Client: The target is a bacterial GYD domain-containing protein: MATYVILAKFTDQGIKTVKNTPKRAAQVAEMATGFGCKVTNVYWTLGEYDVVVTLDAPDDQSLCALGMAIGAQGNVHTQTLRAFTKDEIGAIVAKLP

The starting nanobody is: QVQLQESGGGLVQAGGSLRLSCAGSGRGFSIRKMAWFRQAPGKEREFVSSISGSGSSTVYRDSVKGRFTIARDNAANAVYLQMNSLKPEDTAVYYCAAVDVDEIRLYWGQGTQVTVSS

The two are predicted to dock like this:
Amino acid sequence: MATYVILAKFTDQGIKTVKNTPKRAAQVAEMATGFGCKVTNVYWTLGEYDVVVTLDAPDDQSLCALGMAIGAQGNVHTQTLRAFTKDEIGAIVAKLP
Amino acid sequence: QVQLQESGGGLVQAGGSLRLSCAGSGRGFSIRKMAWFRQAPGKEREFVSSISGSGSSTVYRDSVKGRFTIARDNAANAVYLQMNSLKPEDTAVYYCAAVDVDEIRLYWGQGTQVTVSS
Repeated sequence: MATYVILAKFTDQGIKTVKNTPKRAAQVAEMATGFGCKVTNVYWTLGEYDVVVTLDAPDDQSLCALGMAIGAQGNVHTQTLRAFTKDEIGAIVAKLP
Repeated sequence: QVQLQESGGGLVQAGGSLRLSCAGSGRGFSIRKMAWFRQAPGKEREFVSSISGSGSSTVYRDSVKGRFTIARDNAANAVYLQMNSLKPEDTAVYYCAAVDVDEIRLYWGQGTQVTVSS
């Protein structure tokens, strides 16, 4: 399992139906389990992005497929970050000379 | 509109094998991602395995890799889970699920009990 962060901006469709956003997020979290993914946190944010999601996925292909399924609904545009936990970053920096 | 029915559960000794079946009906079965989940008493339902609509891509939770095999037969509208080298920790109700990306949901079967005795 690997950690990812999704940064989302509402599309015009997404913001026009924004009253649905809490239900939509819950549905997406449930659907994500069918891809082997687990949504760990969802935050609606002020600033450049409208929603920030943290999740675990078994591999990049599963995460990408989930991201395409989410995007195809037309409510958000997403940018995905591969993230490293504290323990993972510790192991990575141990590789430095 | 998607109806799923699991079968093939039962009691088996540790090290044994079972083959679960999931019969599907409704539109678009052959194009849907299908998955198996399980739920032990007092625990949350957990992902076990998934298979793409074509059958070309599969995913497994780490604890079942090499022991479980997911397969599908789109002509029969069926998905299978071959479970080998069963352990007592595999004891759970097993659920078949269909992913509906248009409705952003899962459709669930009613479940089949698998009990692995020591």

Consultant: Every structure and effect on binding discussed here comes from computation, not experiment.

Client: Numbering sequentially along each chain, the first candidate swaps V to Q at position 99 and R to M at position 105, in CDR3. What happens?

Consultant: Predicted affinity falls sharply, so the starting design remains our reference. Binder V99 rests against target M31, G34 and F35, while R105 only grazes that methionine. The candidate cannot be placed reliably. A polar glutamine may suit this greasy patch badly, but neither swap is tested alone.

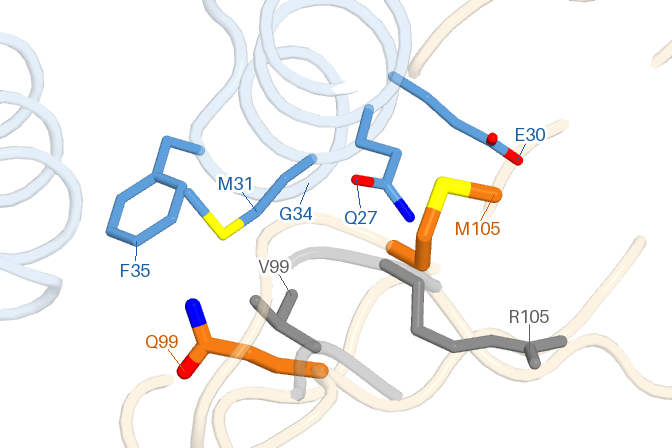
Swaps at 99 and 105 overlaid on the reference pose, with old side chains gray, new ones orange, and target Q27, E30, M31, G34 and F35 blue. These views use one predicted model apiece and draw its polar contacts as dashes; some don't hold up in repeat predictions, and the text doesn't count them.

Client: What about K to R at position 33 and D to R at position 100?

Consultant: Predicted affinity is essentially unchanged, and the reference stays. In CDR1, arginine lies against target F35 as lysine does, and either residue at binder position 100 merely brushes target M31.

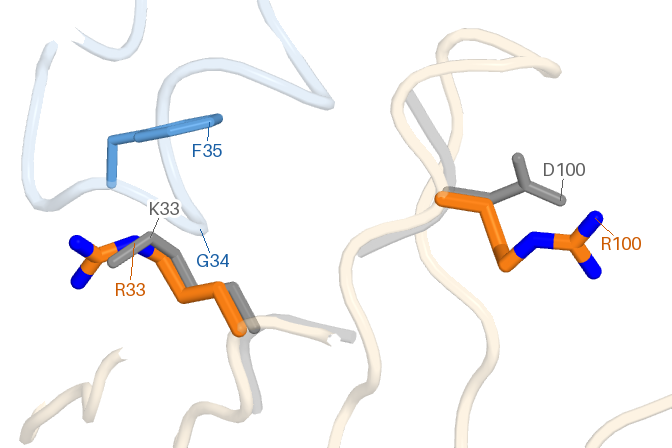
Arginines at 33 and 100, with target G34 and F35.

Client: And K to E at position 33 with L to I at position 106?

Consultant: This is a poorer predicted binder and is dropped. Binder E33 still meets target F35, which V101 now reaches too. In CDR3, I106 keeps leucine's contacts with target E30 and M31 and adds T33. Added contacts do not explain a decline; the reversed charge or altered branching might.

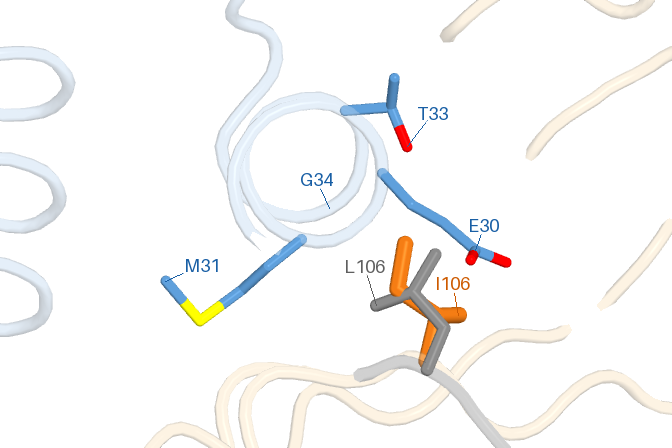
L to I at position 106, beside target E30, M31, T33 and G34.

Client: Next, S to T at position 50, V to F at position 99 and D to G at position 100?

Consultant: Predicted affinity is far lower, so none is kept. In the reference, binder S50 in CDR2 and D100 only skim target G34 and M31, respectively, while V99 sits against the target helix. No dependable pose emerges. Phenylalanine may be too bulky there, or glycine may loosen the loop.

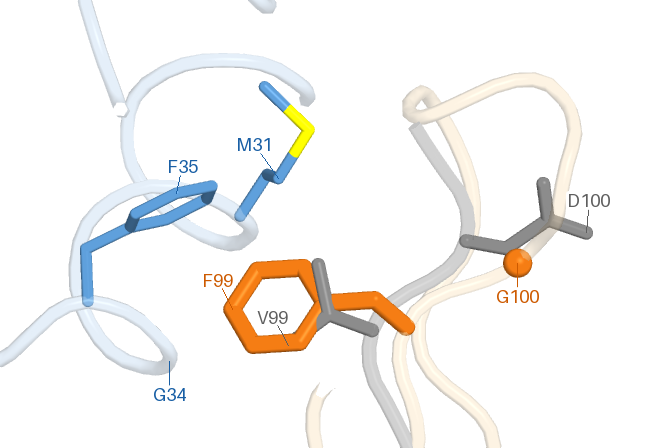
Swaps at 99 and 100 on the reference pose, with target M31, G34 and F35.

Client: How do I to T at position 31 and I to P at position 104 fare?

Consultant: They give a better predicted binder, our new reference. Binder position 31, in CDR1, has no stable contact either way. In CDR3, proline retains isoleucine's contacts with target Q27, V28, M31 and Q73. Nearby, binder V101 gains target F35, while V99 loses target M31. Proline restricts the backbone and may steady the loop, though either swap could contribute.

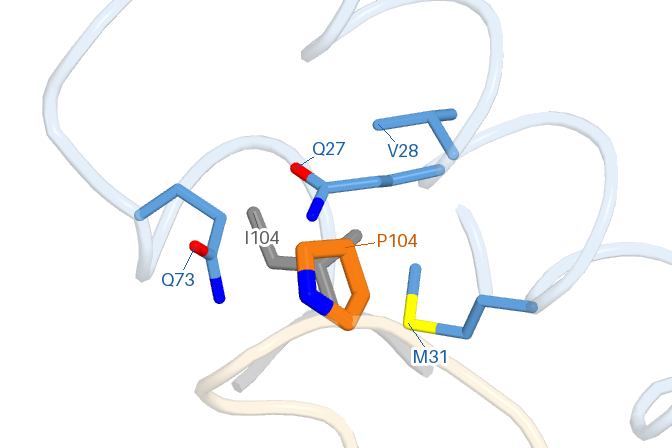
I to P at position 104, among target Q27, V28, M31 and Q73.

Client: What of M to I at position 34 and G to P at position 53?

Consultant: Predicted affinity rises, and both carry forward. Neither position, in CDR1 and CDR2 respectively, steadily touches the target before or after, so contacts offer no explanation. An indirect effect on loop shape is possible.

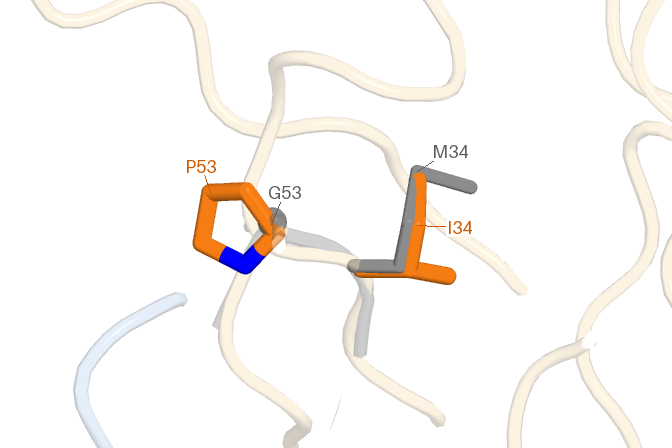
M to I at position 34 and G to P at position 53, with no target residue close enough to draw.

Client: Then S to T at position 52, S to D at position 54 and E to L at position 103?

Consultant: These are expected to reduce affinity greatly, and the reference stands. The two CDR2 serines make no lasting contact, and binder E103 hardly reaches target Q27. With the candidate's placement uncertain, the cause is unclear.

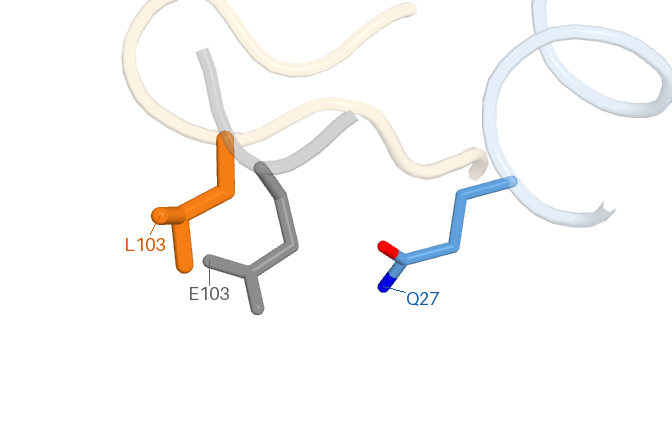
E to L at position 103 on the reference pose, near target Q27.

Client: How about K to R at position 33, S to T at position 52 and V to T at position 101?

Consultant: Predicted affinity is higher, making this the reference. Binder R33 still leans on target F35, and position 52 remains without steady contact. Threonine, shaped much like valine, preserves the packing against target M31, F35 and A69 and the backbone hydrogen bond to target Q73. Binder P104 loses target V28, and binder W108 loses a hydrogen bond to target E30. The contacts do not account for the gain, and no single swap can claim it.

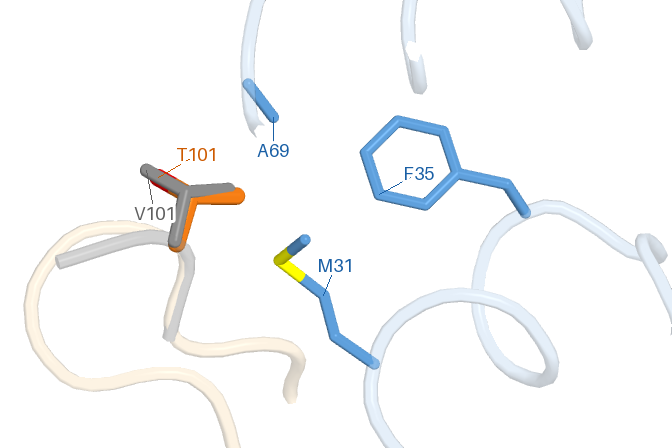
V to T at position 101, against target M31, F35 and A69.

Client: And S to D at position 56, D to P at position 102 and P to I at position 104?

Consultant: Predicted affinity falls steeply, and the swaps are discarded. Binder S56 has no steady contact, but D102 makes a backbone hydrogen bond to target Q73, and P104 nestles against target Q27, M31 and Q73. The new pose is unreliable. Moving the proline may bend CDR3 out of register.

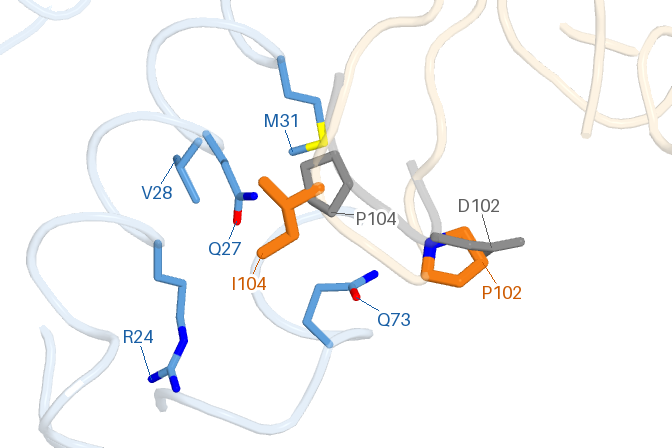
Swaps at 102 and 104, with target R24, Q27, V28, M31 and Q73.

Client: What follows from D to N at position 102 and R to I at position 105?

Consultant: A much poorer predicted binder, also set aside. Binder R105 only skirts target E30 and M31, and asparagine could in principle keep the backbone bond to target Q73. No trustworthy pose shows whether it does. The lost charges may help organize the loop.

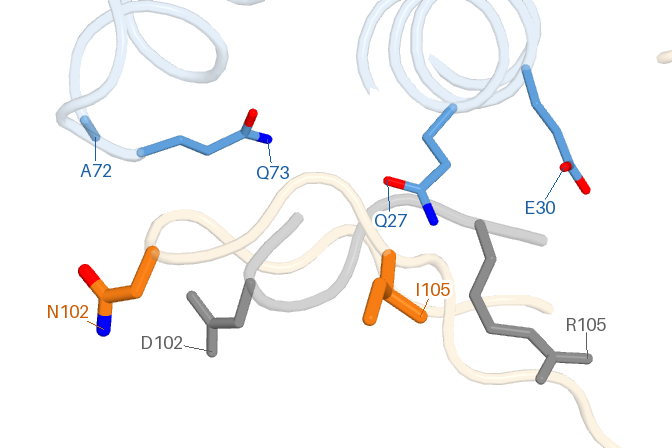
Swaps at 102 and 105, with target Q27, E30, A72 and Q73.

Client: Consider R to F at position 33, D to N at position 100 and L to R at position 106.

Consultant: Predicted affinity is much lower, so the reference holds. There, binder R33 meets target F35, D100 grazes target M31, and L106 both packs against target E30 and makes a backbone hydrogen bond to it. Arginine might seem a natural partner for that glutamate, but the candidate has no convincing pose, and the blame cannot be divided.

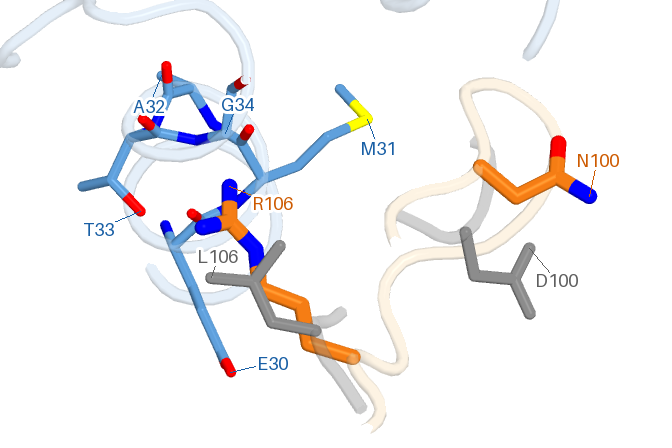
Swaps at 100 and 106 on the reference pose, along target E30 through G34.

Client: What about R to W at position 33 with V to L at position 99?

Consultant: The pair is expected to reduce affinity substantially and is not adopted. Binder R33 and V99 contact target F35 and G34, respectively; their replacements cannot be located with confidence. Glycine lets a partner approach the helix closely, so leucine may crowd it, though tryptophan's bulk could also matter.

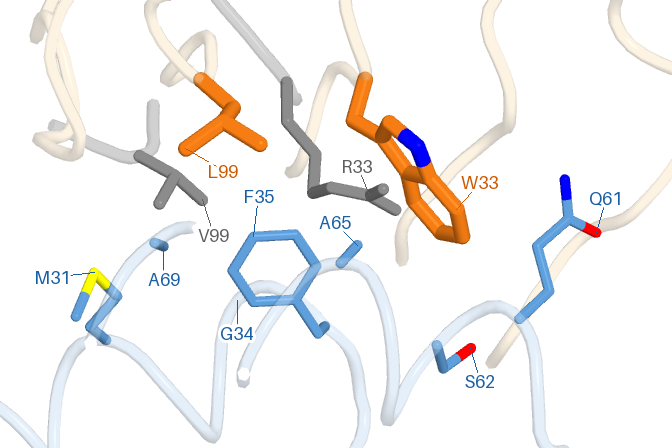
Swaps at 33 and 99, with target residues including M31, G34, F35 and A65.

Client: And R to K at both positions 33 and 105?

Consultant: Predicted affinity falls a long way, leaving the reference in place. The arginines touch target F35 and, faintly, E30 and M31; the lysine version finds no clear pose. Since earlier references accommodate lysine at 33, suspicion leans toward 105, without proof. Preserving charge is evidently not enough.

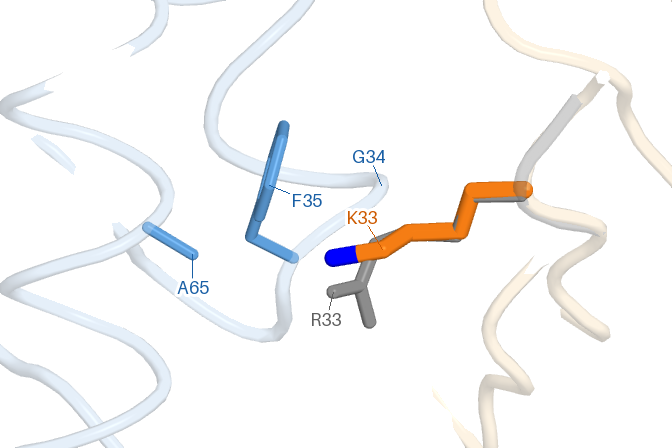
R to K at position 33 on the reference pose, near target G34, F35 and A65.

Client: How about R to Y at position 105 and L to M at position 106?

Consultant: Predicted affinity is lower, and neither is retained. Tyrosine gives up arginine's faint contacts. Methionine lies against target E30 and M31 but lacks leucine's backbone hydrogen bond to E30, a loss that may outweigh the added packing.

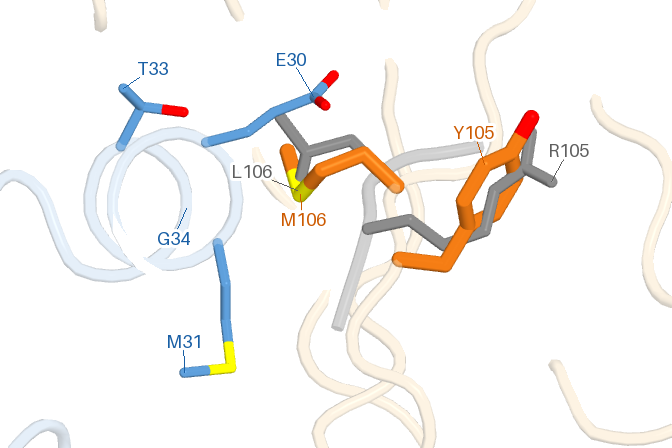
Swaps at 105 and 106, beside target E30, M31, T33 and G34.

Client: Then T to W at position 101 and R to W at position 105?

Consultant: This is a far poorer predicted binder, so the reference is unchanged. Binder T101 fits among target M31, F35 and A69, with R105 at the margin. The candidate's pose is unresolved, but tryptophan plausibly overfills threonine's space, and losing arginine may add to the cost.

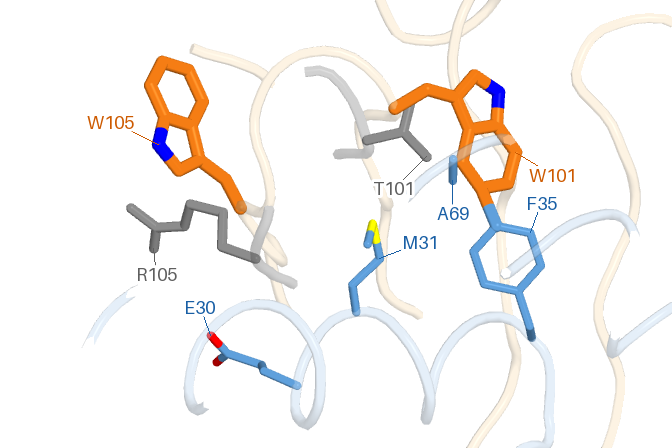
Tryptophans at 101 and 105, with target E30, M31, F35 and A69.

Client: And T to Y at position 101 with P to H at position 104?

Consultant: Predicted affinity falls heavily, and both are rejected. Histidine keeps proline's contacts and adds a hydrogen bond to the backbone of target A69. Tyrosine, however, holds only target A69, losing M31, F35 and the backbone bond to Q73. This again suggests that a large ring fits badly at 101, though removing proline may also hurt.

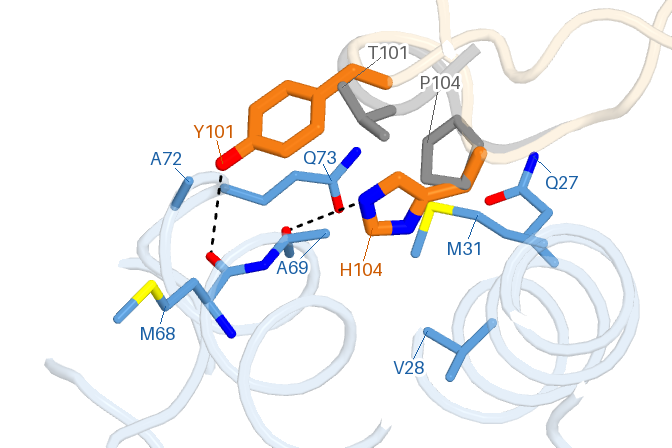
Swaps at 101 and 104, with target residues including Q27, M31, A69 and Q73.

Client: Which design is best overall?

Consultant: The eighth candidate, a far better predicted binder than the start. It carries T31, R33, I34, T52, P53, T101 and P104: QVQLQESGGGLVQAGGSLRLSCAGSGRGFSTRRIAWFRQAPGKEREFVSSITPSGSSTVYRDSVKGRFTIARDNAANAVYLQMNSLKPEDTAVYYCAAVDTDEPRLYWGQGTQVTVSS

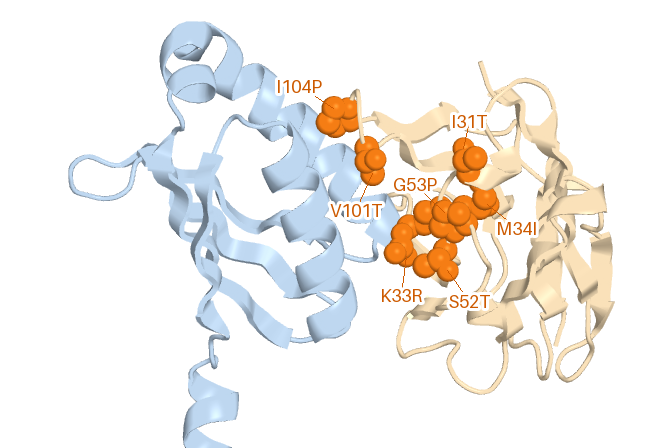
The final complex, with the target pale blue, the binder pale orange and side chains that differ from the start as orange spheres.

Client: So what does this target want from a binder?

Consultant: The predictions favor compact CDR3 side chains against its helices: valine at 99 over target G34, threonine or valine at 101 among target M31, F35 and A69, proline at 104 against target Q27, M31 and Q73, and leucine at 106 beside target E30. Backbone hydrogen bonds tie binder 101 and 102 to target Q73, and 106 to target E30.

Around that core, arginine or lysine at 33 offers a long side chain to target F35. Nonpolar binder residues complete the surface: A35 on target G34, framework F37 on target T33, framework F47 on target F35 and G36, and V59 on target P58.

The predictions argue against enlarging 99, putting aromatics at 33 or 101, or replacing D102, P104, R105 or L106, although each warning rests on combined swaps. They favor preserving the loop's close fit and backbone bonds over simply adding contacts.